Scientist: The target is a DUF4160 domain-containing protein from Methylobacterium: MCPGGDPRVPTIQRFDGFKACLYADDETSPHVQVLSAEWEAKIRLDDLTVMVGEIDRRALEVFRRWASEPGTARMLRERWSALNERG

The starting nanobody, numbered sequentially along its chain, is: QVQLQESGGGLVQPGGSLRLSCAASGDVSSIRIMGWYRQSPGKQRELVATILRSGEALHVYSVKGRFTISRENAKNAWYLQMNSLKPEDTGVYYCHALTRRGEESWGQGTQVTVSS

Predicted structure:
């Protein structure tokens, strides 16, 4: 379940054993939430480092490869901007 | 303030094709990001494809090469062409709009069933 258990926070990408979500929150740094049954973390979009939480090393590698694709990087930033920046 | 209506779902055999349509009304000029999501039984809703106002599109790995999102500016509509359908594509497909003010709108969903 994406954070908060809110069904309106959908998965933006599913991986083997974990998933990524992007939602509005009070953090000033653009980020994506990643989670599995056993861990969760917030990953900073600017440099793909772990801001908060824990993530398995293999999952972090998979996530970084995906998030580094130019189209993915642009989509994530556009989505963050729309959700968290005023109009 | 944006209303969305999907159409085009149905029952299809593996390897078949469907084309989903989403029509937007209301404050359509505020829409910044358009997309398609799907929800399989027992799972959370997940992104399938998204397209920016610029026309740049992104498709998730599981559908790359098989599905194509597109938009038609004059009709305030976007589409999902689904080719080479597989049973794991079965689910309810939702169109989605995200406005420049951060407001999200969802359609009611259209069922896609891929089975022998």
């Amino acid at each position: 379940m994406c954070p908060g258990g809110d069904p309106r926070v959908p998965t933006i990408q599913r991986f083997d054993g974990f998933k990524a979500c992007l939602y509005a929150d009070d953090e000033t740094s653009p980020h994506v939430q990643v989670l599995s049954a056993e861990w969760e973390a917030k990953i900073r979009l600017d440099d793909l480092t772990v801001m908060v939480g824990e993530i398995d090393r293999r999952a972090l590698e998979v996530f970084r490869r995906w998030a580094s694709e130019p189209g993915t990087a642009r989509m994530l930033r556009e989505r963050w901007s729309a959700l968290n920046e005023r109009g | 303030q944006v209303q969305l209506q999907e159409s085009g779902g149905g029952l299809v055999q593996p390897g078949g094709s469907l084309r989903l349509s989403c029509a937007a009304s209301g404050d359509v000029s505020s829409i910044r990001i358009m997309g398609w999501y799907r929800q399989s039984p027992g799972k959370q809703r997940e992104l399938v494809a998204t397209i920016l106002r610029s026309g740049e599109a992104l498709h998730v790995y599981s559908v790359k090469g098989r599905f194509t999102i597109s938009r038609e500016n004059a009709k305030n509509a976007w589409y999902l062409q689904m080719n080479s359908l597989k049973p794991e594509d079965t689910g309810v497909y939702y169109c989605h709009a995200l406005t420049r003010r951060g407001e999200e709108s969802w359609g009611q969903g259209t069922q896609v069933t891929v089975s022998s």

Colleague: All the structures, gains, losses and neutral effects here are computational estimates, not measurements.

Scientist: What does R to S at position 53, in the binder's CDR2, do?

Colleague: It is predicted to improve binding. R53 has no stable partner, whereas S53 hydrogen-bonds to the target's E78, with a backbone hydrogen bond as well. The small hydroxyl side chain seems to suit this spot beside the target helix. The binder's L52 also gains packing against target M75, though its Q44, E56 and L58 lose some. This mutant becomes the parent sequence.

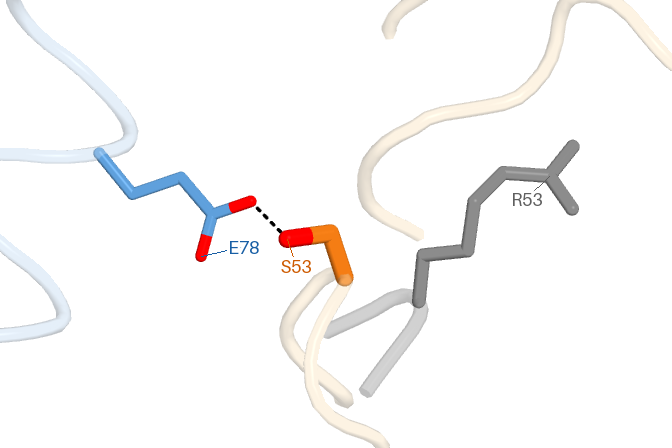
R to S at position 53, with the old side chain gray, the new one orange and target E78 blue. In every panel, a dashed line is a polar contact in that particular model; the text goes by what most predictions agree on, which may be fewer bonds.

Scientist: What about R to Y at position 32, L to H at position 52 and G to V at position 102, one in each CDR?

Colleague: The calculation strongly disfavors that mutant and finds no reliable binding arrangement. In the parent sequence, R32 forms a salt bridge with target E78 and a hydrogen bond with S81, L52 rests on target R74 and M75, and G102 only grazes the surface. Losing the charge pair may matter, but no substitution can be singled out.

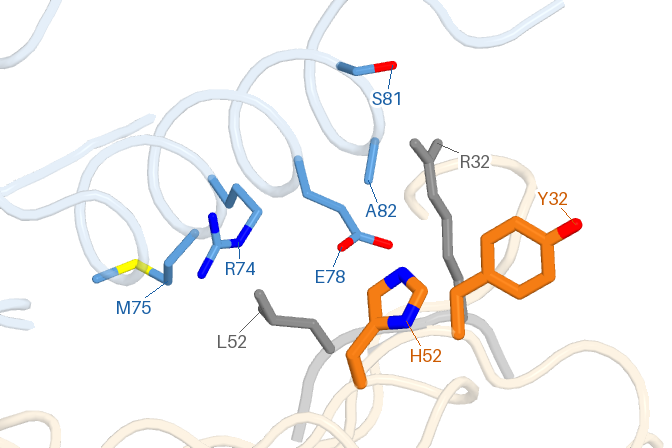
R to Y at position 32 and L to H at position 52, overlaid on the earlier pose near target R74, M75, E78 and S81.

Scientist: And E to Q at position 56, in CDR2?

Colleague: It comes out far behind in the prediction. E56 makes a salt bridge with the target's R74, and with Q56 the binder cannot be placed confidently. Glutamine has nearly the same shape but is neutral, which suggests that the negative charge is what counts.

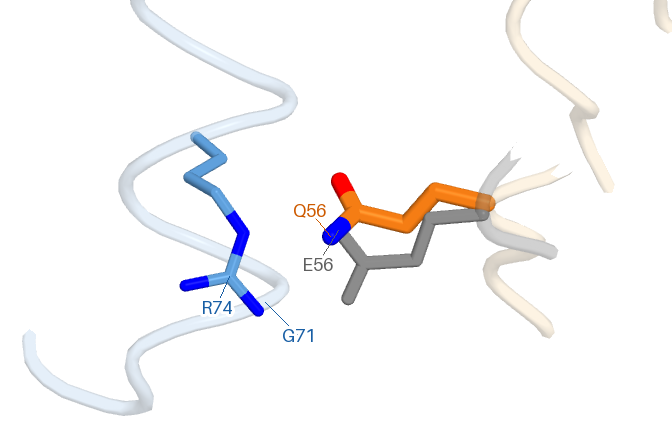
E to Q at position 56, overlaid on the earlier pose beside target G71 and R74.

Scientist: How does L to M at position 98, in CDR3, fare?

Colleague: That mutant is much less likely to bind, by the model. L98 sits against the target's A82 and L83, while the mutant has no dependable pose. Methionine is also hydrophobic, though unbranched and more flexible, and the contacts don't explain so large a drop.

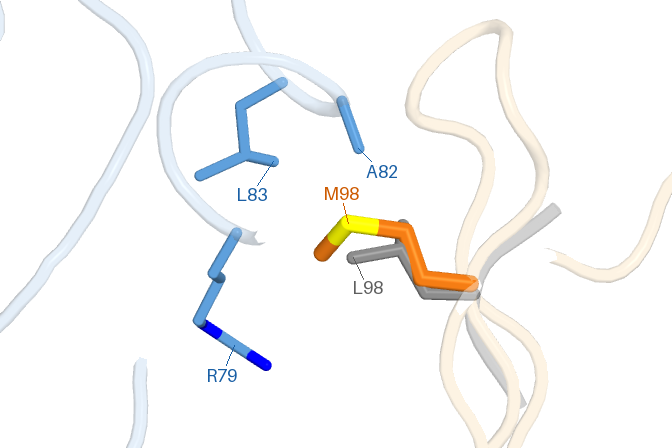
L to M at position 98, with target R79, A82 and L83.

Scientist: What happens with I to F at position 33, in CDR1?

Colleague: It is predicted to impair binding severely. I33 lies against the target's E78, and with F33 no convincing complex emerges. The larger ring may be hard to accommodate in this parent sequence, which stays as it is.

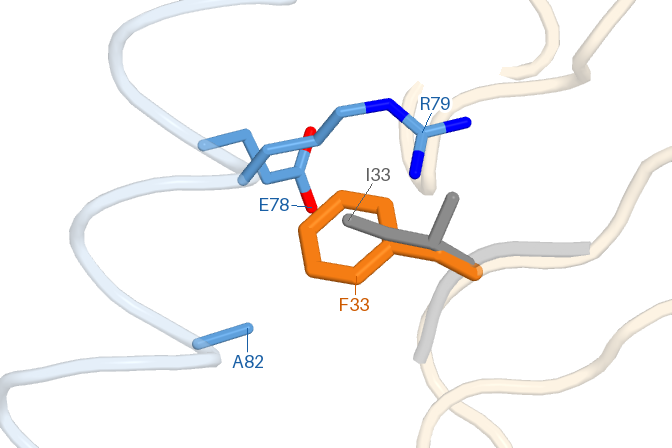
I to F at position 33, overlaid on the earlier pose near target E78, R79 and A82.

Scientist: Suppose we combine R to L at position 32, S to N at position 53 and E to Q at position 56?

Colleague: The combination is heavily disfavored by the calculation, and its placement is uncertain. It alters the binder's R32 and S53, which both engage target E78, and removes the charge facing target R74. The substitution at 56 is already very costly alone, so we learn little about the other two.

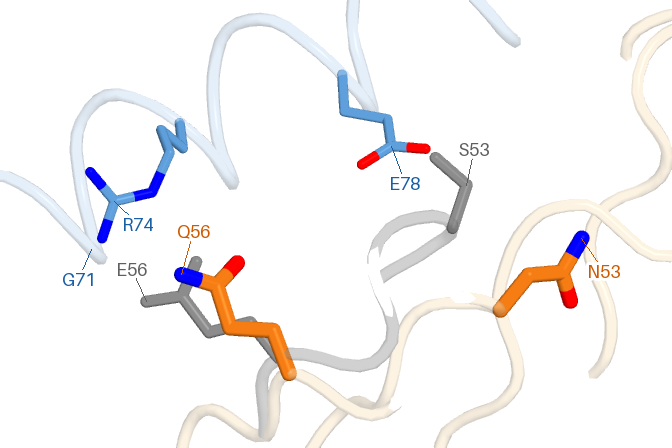
E to Q at position 56 and S to N at position 53, overlaid on the earlier pose near target G71, R74 and E78.

Scientist: What about L to Y at position 58, in CDR2?

Colleague: This one comes out far ahead in the prediction. L58 touches the target's G71 and M75. Y58 keeps both, adds packing against target T72 and hydrogen-bonds to W66, while the binder's E56 regains its packing against target R74. Tyrosine probably fits because its ring covers more of the helix and its hydroxyl reaches a polar partner. Y58 joins S53 in the parent sequence.

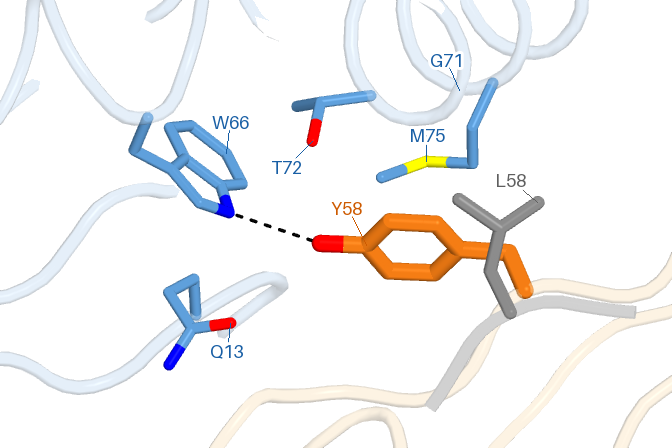
L to Y at position 58, with target W66, G71, T72 and M75.

Scientist: With Y58 in place, what does I to F at position 33 do?

Colleague: It is disfavored by the calculation. F33 keeps the packing against target E78 and extends it to A82, but the binder's R32 loses its salt bridge to E78, and its E56 no longer packs against target R74. The added surface apparently doesn't repay those losses.

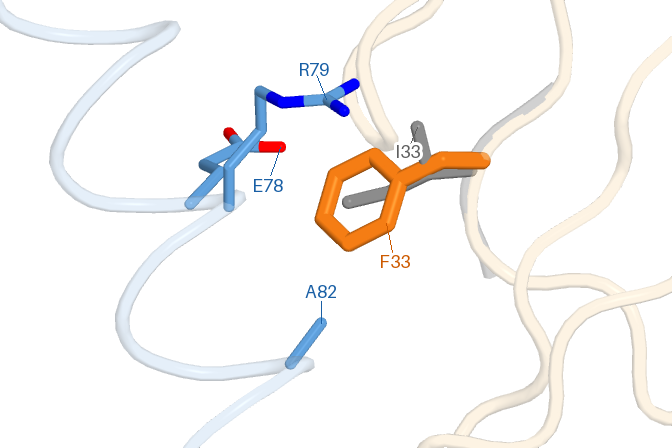
I to F at position 33, with target E78, R79 and A82.

Scientist: And G to Q at position 102, in CDR3?

Colleague: Predicted binding is about unchanged. G102 only brushes the target's A82, whereas Q102 hydrogen-bonds to the backbone of target L83 and E85 and lies against both and N84. Those contacts bring no clear gain, perhaps because immobilizing a flexible polar side chain and removing its water has a cost. The parent sequence keeps glycine.

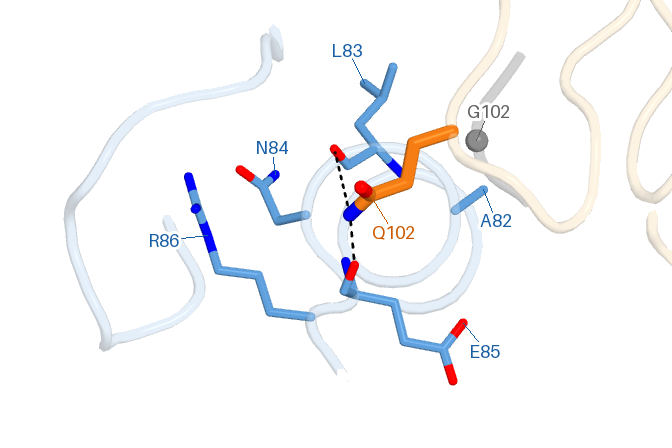
G to Q at position 102, with target A82, L83, N84 and E85.

Scientist: How does Y to K at position 58 compare?

Colleague: By the model, it is far less likely to bind, with no trustworthy pose. Lysine lacks the ring that covers target G71, T72 and M75 and the hydroxyl that reaches W66. Its positive charge may also sit poorly near the target's R74.

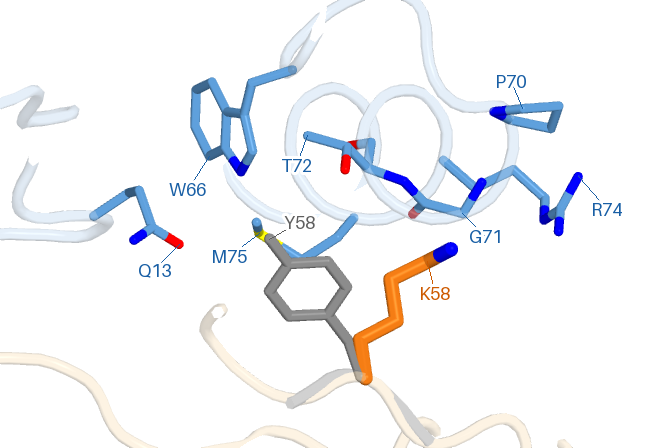
Y to K at position 58, overlaid on the earlier pose near target W66, G71, T72, R74 and M75.

Scientist: And the opposite charge, Y to D at position 58?

Colleague: That also falls far behind in the prediction, again without a settled complex. Aspartate is probably too short and polar to replace tyrosine's packing. Since both charges fare badly while leucine is tolerated, this patch seems to prefer an uncharged side chain with a nonpolar surface.

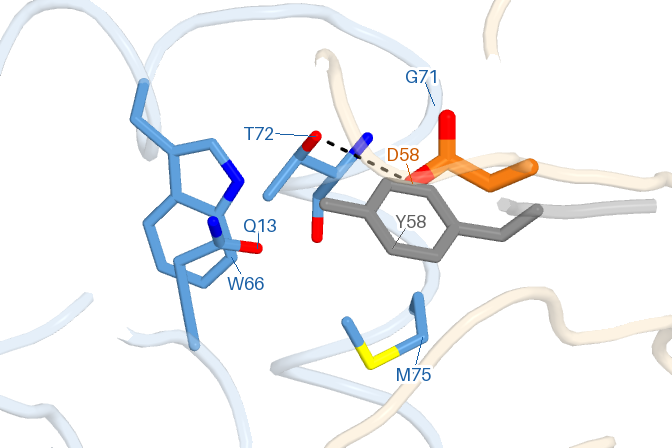
Y to D at position 58, with target W66, G71, T72 and M75.

Scientist: What does I to H at position 33 give?

Colleague: It is predicted to impair binding. H33 still packs against target E78 and adds a hydrogen bond to it, but the neighboring binder residue R32 loses its contacts with target E78, S81 and A82. As with phenylalanine, a local gain appears to come at the expense of R32.

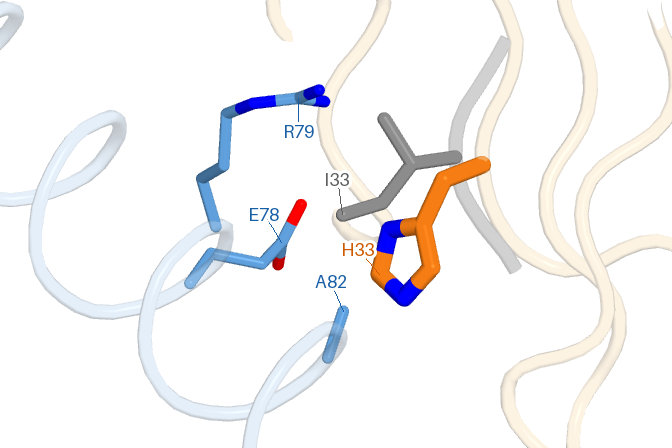
I to H at position 33, with target E78, R79 and A82.

Scientist: What about S to Y at position 53?

Colleague: The mutant comes out behind in the prediction. Serine's hydrogen bonds to target E78 disappear, and Y53 hardly reaches that residue, although the binder's L52 now packs against it. Tyrosine also has a hydroxyl, but presumably holds it too far from the backbone to do the same job.

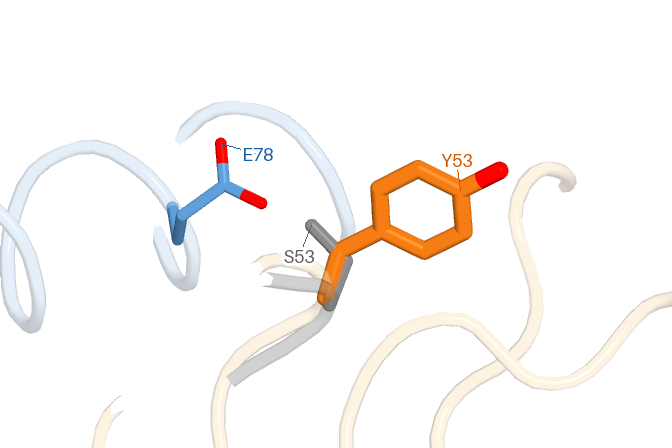
S to Y at position 53, beside target E78.

Scientist: Take I to R at position 33, L to R at position 52 and, in CDR3, R to K at position 101. What then?

Colleague: The calculation disfavors them by a wide margin, leaving no credible pose. Arginines replace the binder's nonpolar contacts with target E78, R74 and M75, while its R101 only skims target R86 to begin with. Extra positive charge near the target's R74 and R79 could be repulsive, but the three effects can't be separated.

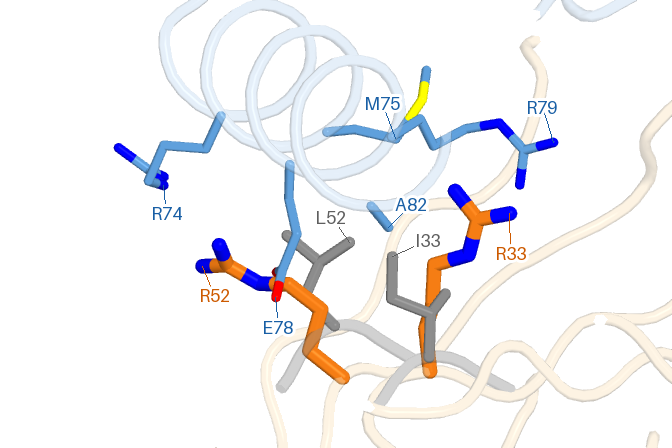
I to R at position 33 and L to R at position 52, overlaid on the earlier pose near target R74, M75, E78 and R79.

Scientist: Within CDR2, what about L to K at position 52, S to T at position 53 and Y to W at position 58?

Colleague: Binding is much less likely, by the model, and the mutant's position on the target is unresolved. K52 would bring a like charge toward target R74, T53 adds a methyl group beside target E78, and W58 lacks the hydroxyl that bonds to target W66. Any of these might contribute.

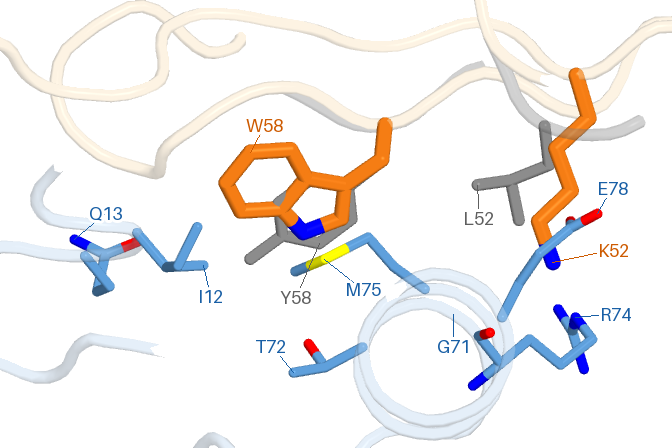
Y to W at position 58 and L to K at position 52, overlaid on the earlier pose near target G71, T72, R74 and M75.

Scientist: And I to F at position 33 with L to M at position 98 and, also in CDR3, R to Y at position 100?

Colleague: Together they are favored by the calculation, and all three enter the parent sequence. F33 extends its packing from target E78 to R79 and A82, and this time the binder's R32 keeps its salt bridge. M98 touches target A82 and L83 as leucine does, and neither residue at position 100 makes a lasting contact.

F33 alone is disfavored in the same background, as is M98 alone in an earlier one, so the effects appear to depend on context. The contacts don't show why, and no single substitution earns the credit.

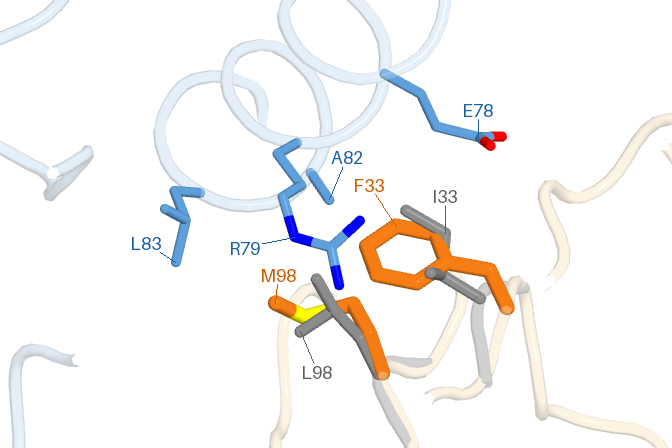
I to F at position 33 and L to M at position 98, with target E78, R79, A82 and L83.

Scientist: From there, what does R to N at position 32 do?

Colleague: It is predicted to impair binding greatly, and no well-defined complex remains. R32 pairs with target E78, hydrogen-bonds to S81 and leans on A82. Asparagine can form hydrogen bonds, but it lacks the charge and probably the reach for that role.

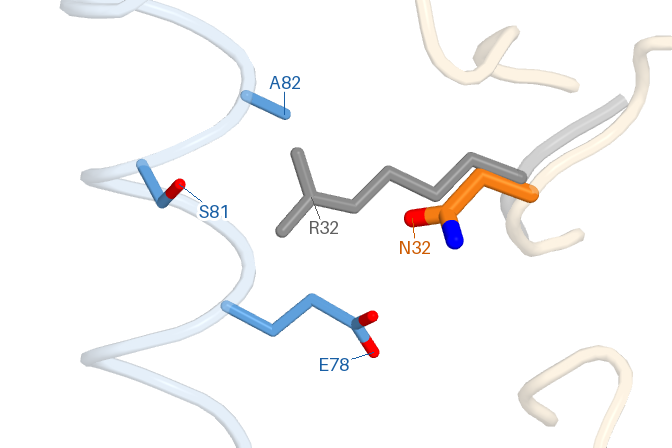
R to N at position 32, overlaid on the earlier pose near target E78, S81 and A82.

Scientist: How about E to W at position 56?

Colleague: It lands far behind in the prediction. W56 spreads over the target's G71, R74 and M75, but gives up glutamate's salt bridge to R74. Taken with the glutamine mutant, this suggests that neither similar shape nor broader packing replaces the negative charge.

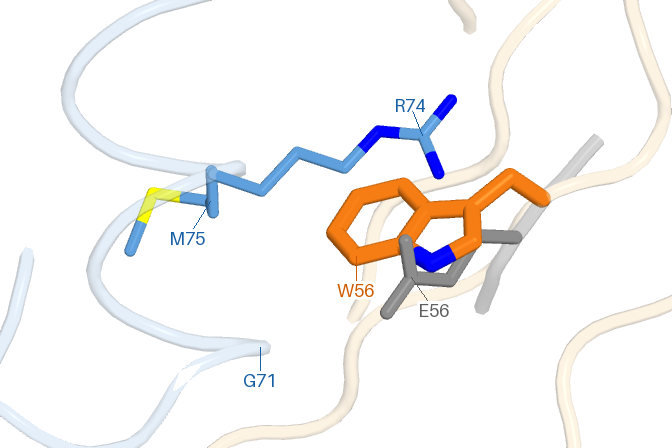
E to W at position 56, with target G71, R74 and M75.

Scientist: Which design is best overall?

Colleague: The one carrying F33, S53, Y58, M98 and Y100. It comes out far ahead of the start in the prediction, with a confidently modelled interface. Its sequence is: QVQLQESGGGLVQPGGSLRLSCAASGDVSSIRFMGWYRQSPGKQRELVATILSSGEAYHVYSVKGRFTISRENAKNAWYLQMNSLKPEDTGVYYCHAMTYRGEESWGQGTQVTVSS

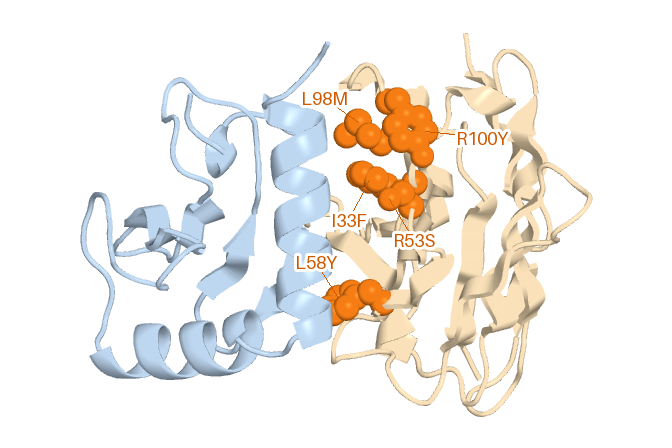
The whole final complex, with the target pale blue, the binder pale orange and the side chains that differ from the start as orange spheres.

Scientist: So what does this target want from a binder?

Colleague: The predictions favor complementary charges along its helix: binder R32 facing target E78, and binder E56 facing target R74. They also favor a small hydrogen-bonding serine at binder position 53, and tyrosine at 58 to cover target G71, T72 and M75 while bonding to W66. Nonpolar residues at binder positions 33, 52 and 98 supply further packing, with F33 and M98 favored only in the combination that includes Y100.

The binder's framework also contributes in the model, though no mutant tests it. Its R45 and L47 pair backbone to backbone with target T11, its E46 forms a salt bridge with target R14, and its Y37 and Y61 hydrogen-bond to target R79 and E69, respectively.

The predictions argue against removing the charge at binder position 32 or 56, adding one at 58, putting a bulky ring at 53, or changing 33 in a way that disturbs R32. They favor keeping both salt bridges to the helix over trading either for more contact.